Reading a nanobody interface with an SMI1/KNR4 family protein

A lysine on a helix, with a long greasy stem and a positively charged tip, stands out at this site on an SMI1/KNR4 family protein from Archangium. The binder is a nanobody, numbered sequentially rather than by an antibody scheme. All structures are predicted, and each verdict on binding comes from scoring them, not from measurement.

Target: MSVSIEDSYAPLSPRQLEEAESRLAIELPQEYRAFLLAHNGGRPSPDAFQMEGRWEMVDRFLGIHEGEHDNLLDYVKAYAGRLPAELLPIAHDAFGNLICLAVRGPEHGGVYFWDHEWEAGRGEPPGYDNVTCVAESLDAFLASMSALPDEEDVPA

Starting nanobody: EVQLQASGGGLVQAGGSLRLSCAASGSLFDGYYMAWYRQSPGKERELVAKSNGVITYYADSVKGRFTISNDAAKNTVDLQMNSLKPEDTAVYYCNAELVDIYGGSISFEDVWGQGTQVTVSS

Co-folded model of the target and the binder:
Amino acid sequence: MSVSIEDSYAPLSPRQLEEAESRLAIELPQEYRAFLLAHNGGRPSPDAFQMEGRWEMVDRFLGIHEGEHDNLLDYVKAYAGRLPAELLPIAHDAFGNLICLAVRGPEHGGVYFWDHEWEAGRGEPPGYDNVTCVAESLDAFLASMSALPDEEDVPA
Amino acid sequence: EVQLQASGGGLVQAGGSLRLSCAASGSLFDGYYMAWYRQSPGKERELVAKSNGVITYYADSVKGRFTISNDAAKNTVDLQMNSLKPEDTAVYYCNAELVDIYGGSISFEDVWGQGTQVTVSS
């Protein structure tokens, strides 16, 4: 299924993206670079995905811009030390949870859900107890997105 | 409102040690970094050390000599300063960088404590 992205921030040039990578000290995965160049953040449509038999929704993908809403660089700064070091926040839901992309390690390129309700305690190193794999790549994640099913269509 | 209370400055001979302490009071946002800055006469205020309890940063000039430690339960940060040099003479300022996350928006705000003088005699 094809996902459209609405209300993206101003388009990025490749130079702007390279500057952002330098500020983050991260080389972004190629799928994510392509996504940002095509859509600088925004709302997906359809916006739902499944995780361990439960439905979740993306509210917005983060963008690179100077405003304070859905700002990728601000999210990285704010969540430093709260997320496992391998994970980059790329989107959020309406409840403070994050959709993250693995940018290092053997799981590089995978998409993960970070559940804020089960976050490690203040001052404790982040772990993976509140992290669930939801797709093996960004393209796979986007392809898996759909509208929420009607109640009559929900499996028993 | 967050207020910062710093203590521990003084006069010490080169090679000596001091421990600075900073306590935050008031309501904290979703997260914070606590830091020590210093300012010598005629110079810009510079970062010495900063930590959120997990990630720690030190200026190159103090690495291996200074240790920052956080107590998240008490909202305090200490700076243990060892092997002090005359170049470490400065007013030291405690800082909290507060993070507020609300509705997809993130804001950052700095709160500063009073300075405490550290003087290292040769």
């Amino acid at each position: 299924m094809s996902v459209s992205i609405e209300d993206s921030y101003a388009p990025l040039s490749p130079r702007q993206l390279e500057e952002a990578e330098s500020r983050l000290a991260i080389e972004l995965p190629q799928e994510y670079r392509a996504f940002l160049l095509a859509h600088n953040g925004g709302r997906p449509s359809p916006d739902a995905f499944q995780m361990e038999g439960r439905w979740e929704m993306v509210d917005r993908f983060l963008g690179i811009h100077e405003g304070e809403h859905d700002n990728l660089l601000d999210y990285v700064k704010a969540y430093a030390g709260r997320l496992p070091a391998e994970l980059l926040p790329i989107a959020h839901d309406a409840f403070g949870n994050l959709i993250c992309l693995a940018v290092r390690g053997p799981e590089h390129g995978g998409v993960y859900f970070w559940d804020h309700e089960w976050e490690a305690g203040r001052g404790e190193p982040p772990g993976y107890d509140n992290v669930t794999c939801v797709a093996e790549s960004l393209d796979a994640f986007l392809a898996s997105m759909s509208a929420l099913p009607d109640e009559e269509d929900v499996p028993a | 409102e967050v207020q910062l209370q710093a203590s521990g400055g003084g006069l010490v001979q080169a090679g000596g040690s001091l421990r600075l302490s900073c306590a935050a009071s008031g309501s904290l946002f979703d997260g914070y970094y606590m830091a020590w800055y210093r300012q010598s006469p005629g110079k810009e205020r510079e970062l010495v050390a900063k930590s959120n309890g997990v990630i720690t940063y030190y200026a190159d000039s103090v690495k291996g000599r200074f240790t920052i430690s956080n107590d998240a339960a008490k909202n305090t940060v200490d700076l243990q300063m060892n092997s002090l040099k005359p170049e470490d003479t400065a007013v030291y300022y405690c800082n909290a960088e507060l993070v507020d996350i609300y509705g997809g928006s993130i804001s950052f705000e700095d709160v500063w404590g009073q300075g405490t003088q550290v003087t290292v005699s040769s």

That lysine is K77. Each variant is compared with the reference, the best design so far, which is initially the starting nanobody. Replacements are always in the binder.

1. What does L28Q+V99Y do? By the score, it ties with the reference, which stays. In CDR3, Y99 keeps valine's contact with target A78 and adds hydrogen bonds to that residue's backbone and to R82. CDR1 position 28 loses a faint touch on target R122. The new bonds bring no net predicted gain.

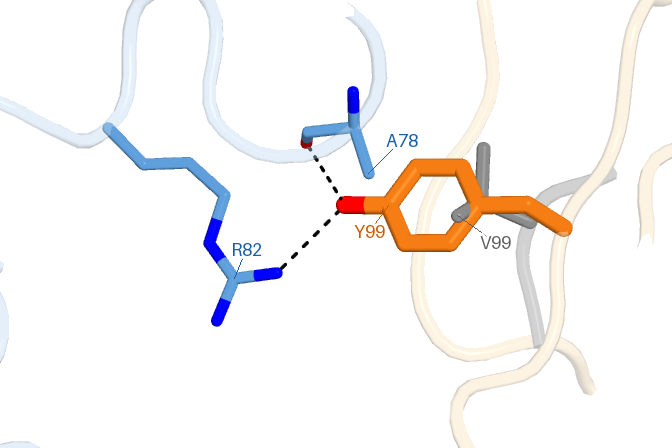
V99Y beside target A78 and R82, with the old side chain gray, the new one orange and target residues blue. The close-ups each come from a single predicted structure, whose polar contacts are dashed; the text counts only contacts that most of the models share.

2. How does G104L+I106H, in CDR3, fare? It is far inferior by the score, with no reliable pose. G104's backbone had hydrogen-bonded to target D70 and Y75, while I106 lay against D74, Y75 and A78 and bonded to E68 through its backbone. Leucine may crowd that close approach, and polar histidine may suit the helix face poorly.

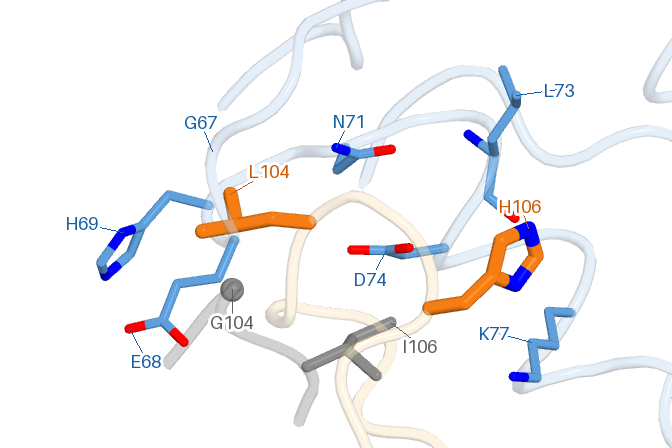
I106H+G104L laid onto the reference pose, near target E68, H69, D74 and K77.

3. What follows from I55L+I101S+S105D+F108L? The score rates it far inferior, and its placement is uncertain. In CDR2, I55 had covered target A80 and G81; in CDR3, I101 met Y79, S105 met H69, and F108 spanned D74, K77 and A78. Lost hydrophobic fit could be responsible, as could an aspartate near the target's acidic loop.

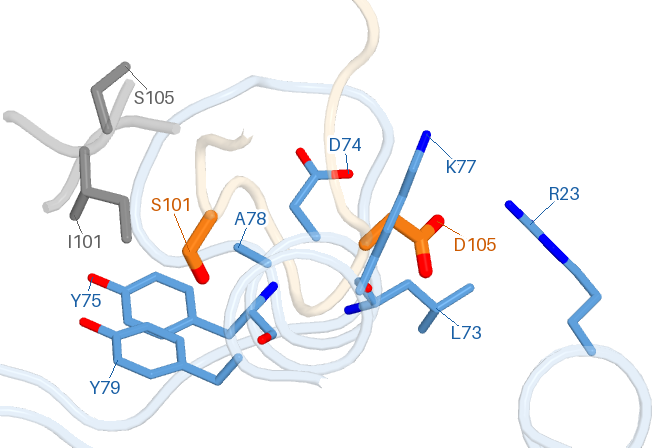
I101S+S105D superimposed on the reference pose, near target D74, Y75, A78 and Y79.

4. Where does I55N+S105H rank? It is far inferior by the score and cannot be positioned with confidence. Asparagine puts a polar amide where isoleucine covered target A80 and G81, while histidine adds bulk beside H69. This variant alone cannot separate the two effects.

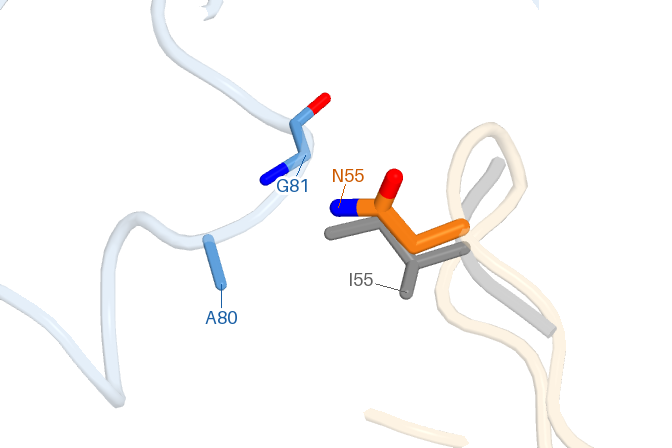
I55N with target A80 and G81.

5. What comes of Y102S+G103P, in CDR3? Superior by the score, it becomes the reference. Y102 had no stable contact, and serine just grazes target Y75. Position 103 goes from brushing H69 to resting against A94, and proline may also stiffen the loop. Binder Y33 gains a hydrogen bond to the K77 backbone, although V54 loses target P125 and S105 loosens from H69.

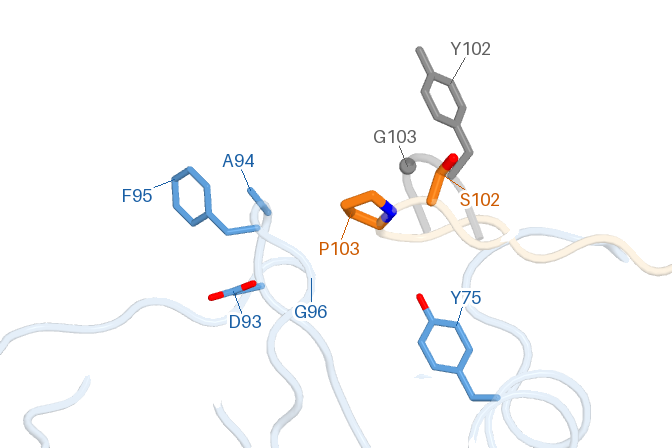
G103P+Y102S with target Y75, A94 and F95.

6. How does F29S+Y33F, in CDR1, compare? The score is essentially unchanged, and so the reference is kept. Removing Y33's hydroxyl costs the bond to the target's K77 backbone, while position 29 turns a light touch on R122 into a backbone hydrogen bond. These may cancel, or neither may matter much.

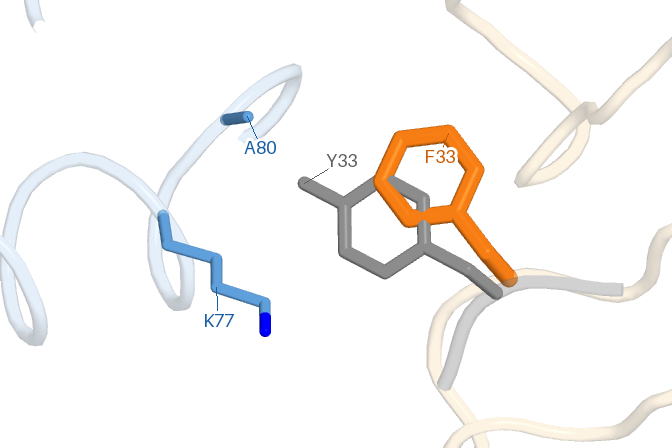
Y33F near target K77 and A80.

7. What about F29S+S105H+S107R? It is superior by the score and takes over as reference. H105 fits against target E68 and H69, which serine only skimmed, and hydrogen-bonds to E68. R107 brings positive charge near E68 but, like serine, makes little contact. S29 loses phenylalanine's slight touch on R122, and I106 its backbone bond to E68. Since H105 is tolerated here, I55N is the likelier cause in variant 4.

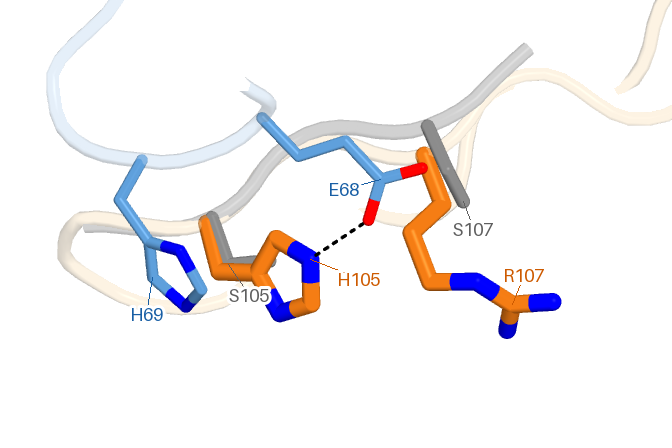
S105H+S107R beside target E68 and H69.

8. What is the effect of G31I+Y32H+Y57D+D100E? The score ranks it superior, making it the next reference. In CDR1, Y32 had leaned on target R122; the smaller H32 instead hydrogen-bonds to the K77 backbone and contacts A78, as Y33 and V99 give up those roles. Binder V54 picks up G123 and P125, and binder K50 no longer sits close to the like-charged K77. Position 31 still only grazes R122, while 57 (CDR2) and 100 (CDR3) remain without stable contacts. No single replacement can be credited.

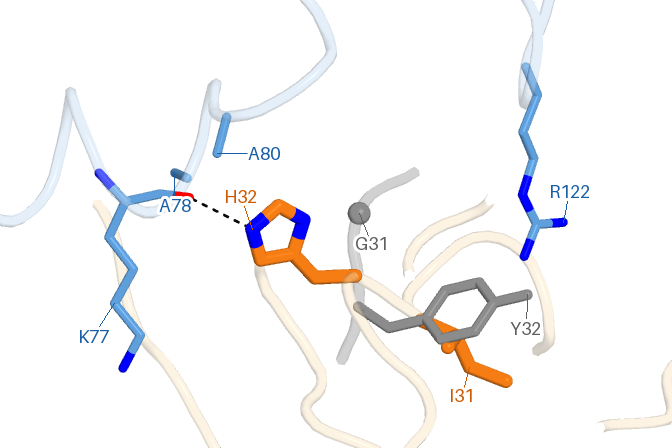
Y32H+G31I with target K77, A78, A80 and R122.

9. How does S29E+D30N+Y33F, all in CDR1, perform? This variant is superior by the score and is carried forward. E29 now brushes target R122, position 30 stays clear of the target, and F33 loses tyrosine's marginal contact with A80. Attraction between E29 and R122 is possible, but the contacts do not really explain the gain.

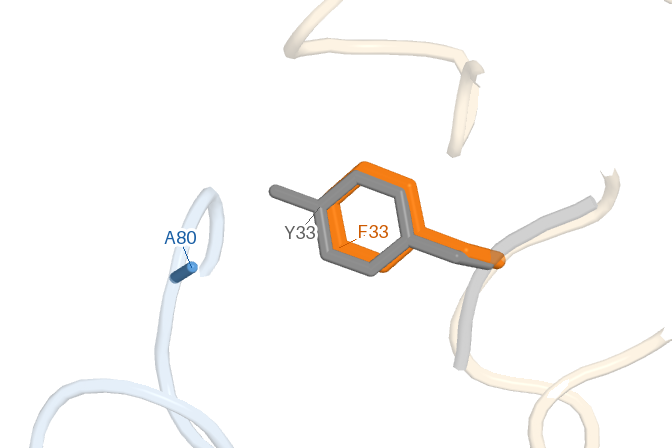
Y33F near target A80.

10. What happens with G53R+G104K+I106F+F108G? By the score it is far inferior, yielding no trustworthy complex. Long, charged side chains replace glycines beside target G123 (position 53, CDR2) and D70 (position 104). Against the helix, position 106 grows and 108 loses its ring. Crowding and lost packing are both plausible.

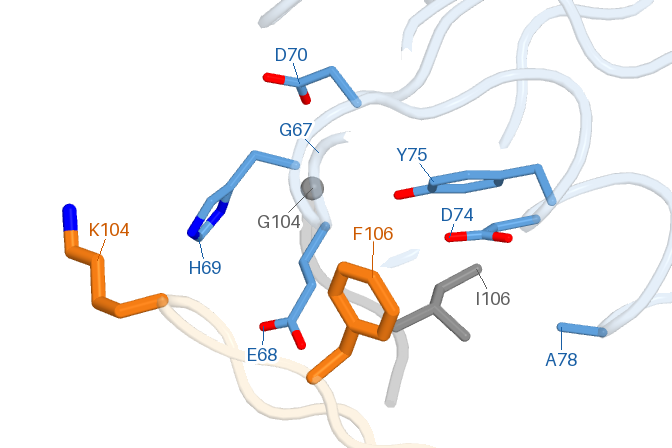
I106F+G104K overlaid on the reference pose, near target D70, D74, Y75 and A78.

11. How does E97L+R107K+F108L, in CDR3, turn out? It is inferior by the score. L97 still touches target K77 but cannot form glutamate's salt bridge. R107 has a salt bridge to E68 in the current reference, whereas lysine scarcely reaches it. L108 keeps D74 and K77 but loses A78. Any of these losses could contribute.

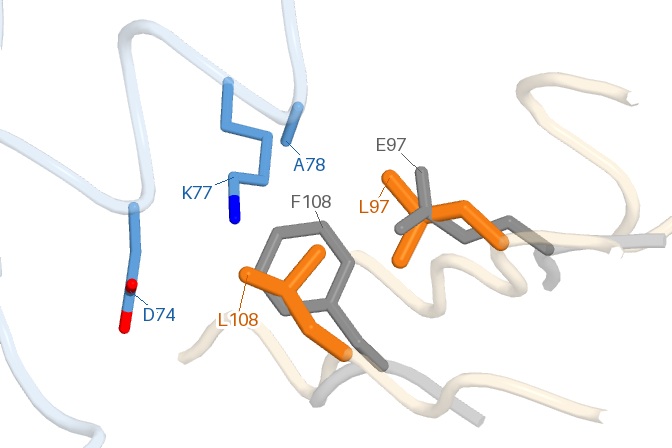
F108L+E97L against target D74, K77 and A78.

12. Where does V54Y+R107K stand? The score places it far inferior. In CDR2, Y54 retains valine's contacts with target G123, E124 and P125 but loses G81. K107 again lacks the E68 salt bridge, and binder H32's added contact with K77 does not compensate. As R107K also appears in the milder variant 11, the bulky tyrosine is a suspect.

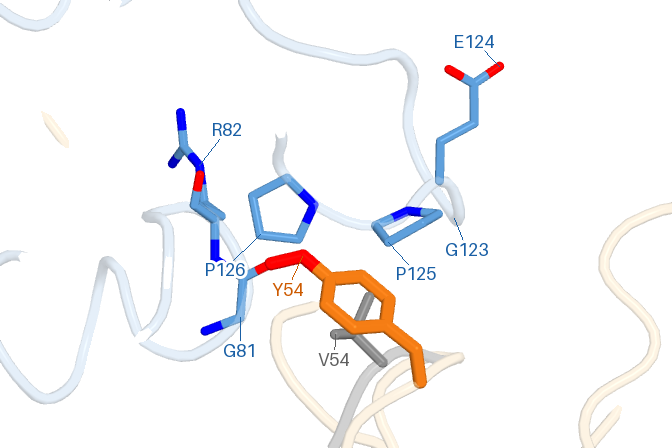
V54Y among target G81, G123, E124 and P125.

13. What does L28D+G104N+H105N+F108Q bring? It is far inferior by the score, with no dependable binding mode. L28 had only skimmed target R122, so the CDR3 replacements probably matter more. They add a side chain at the backbone contact with D70, remove the ring against E68 and H69, and put a polar amide where F108 covered the helix.

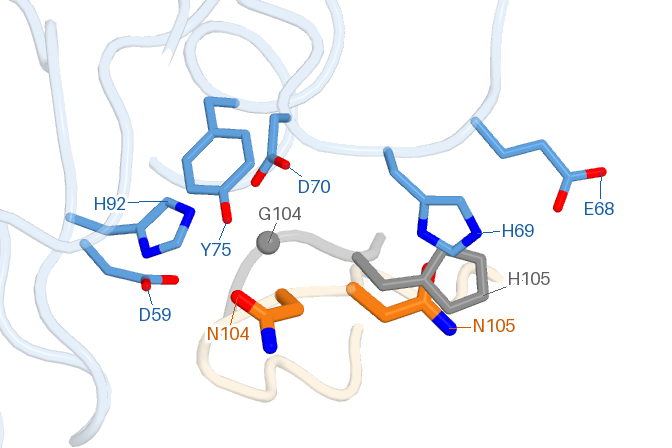
G104N+H105N near target E68, H69, D70 and Y75.

14. What is the result of N52V+I55V+I106R? Far inferior by the score, it has no clear pose. In CDR2, valine cannot make N52's side-chain hydrogen bond to the target's A80 backbone, and V55 offers A80 and G81 less surface. R106 brings charge to the hydrophobic contact with Y75 and A78, which may be costly despite the nearby D74.

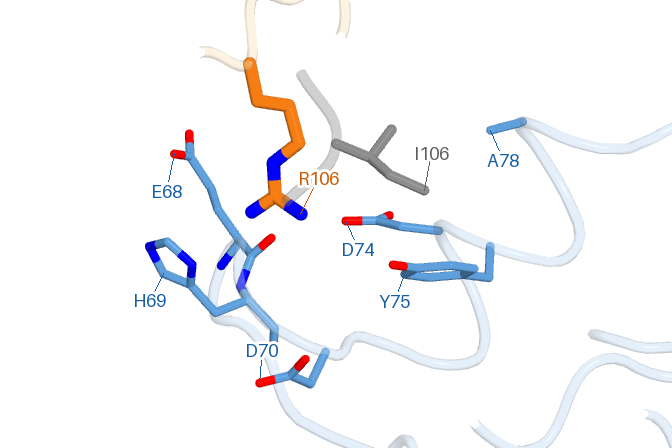
I106R mapped onto the reference pose, near target D74, Y75 and A78.

15. How does V54S+I101W+F108W do? The score marks it far inferior, and its docking is unresolved. Serine shrinks the side chain that spanned target G81 and G123 to P125. The tryptophans may be too large where I101 met A78 and Y79 and where F108 met D74, K77 and A78.

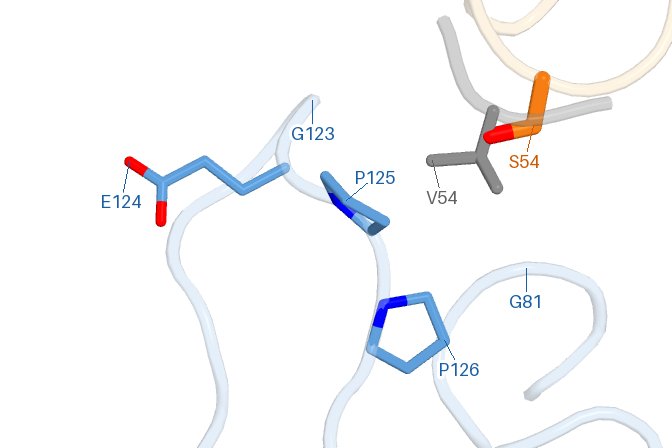
V54S with target G81, G123, E124 and P125.

The best design is variant 9, which builds on variants 5, 7 and 8. It is far superior to the start by the score, with a confidently predicted interface.

Final nanobody: EVQLQASGGGLVQAGGSLRLSCAASGSLENIHFMAWYRQSPGKERELVAKSNGVITDYADSVKGRFTISNDAAKNTVDLQMNSLKPEDTAVYYCNAELVEISPGHIRFEDVWGQGTQVTVSS

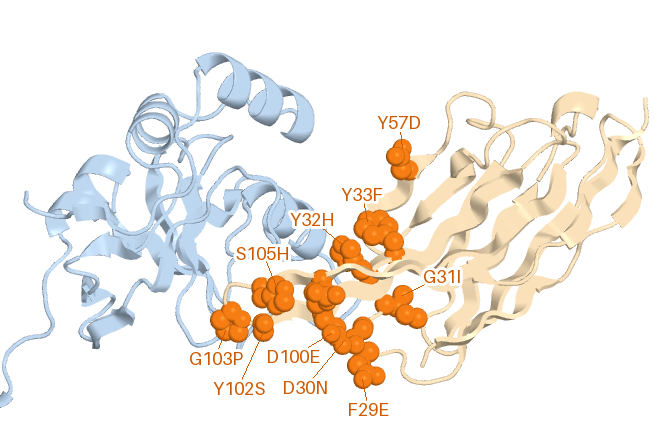
The whole final complex, with the target pale blue, the binder pale orange and side chains that differ from the start as orange spheres.

The predictions favor hydrophobic cover of the target's D74 to Y79 helix by binder V99, I101, I106 and F108, with compact, branched V54 and I55 against the neighboring loops. They favor complementary charges, E97 for target K77 and R107 for E68, along with hydrogen bonds from H32 and N52 to the target backbone and from H105 to E68. In CDR3, P103 rests against target A94 and F95, while glycine at 104 lets the backbone approach D70 and Y75.

The changes to avoid are a side chain at 104, polar residues at 55, 106 or 108, marked size changes at 54, 101 or 108, and loss of the salt bridges. Every variant tested here combines several replacements, so these position-by-position preferences remain inferences.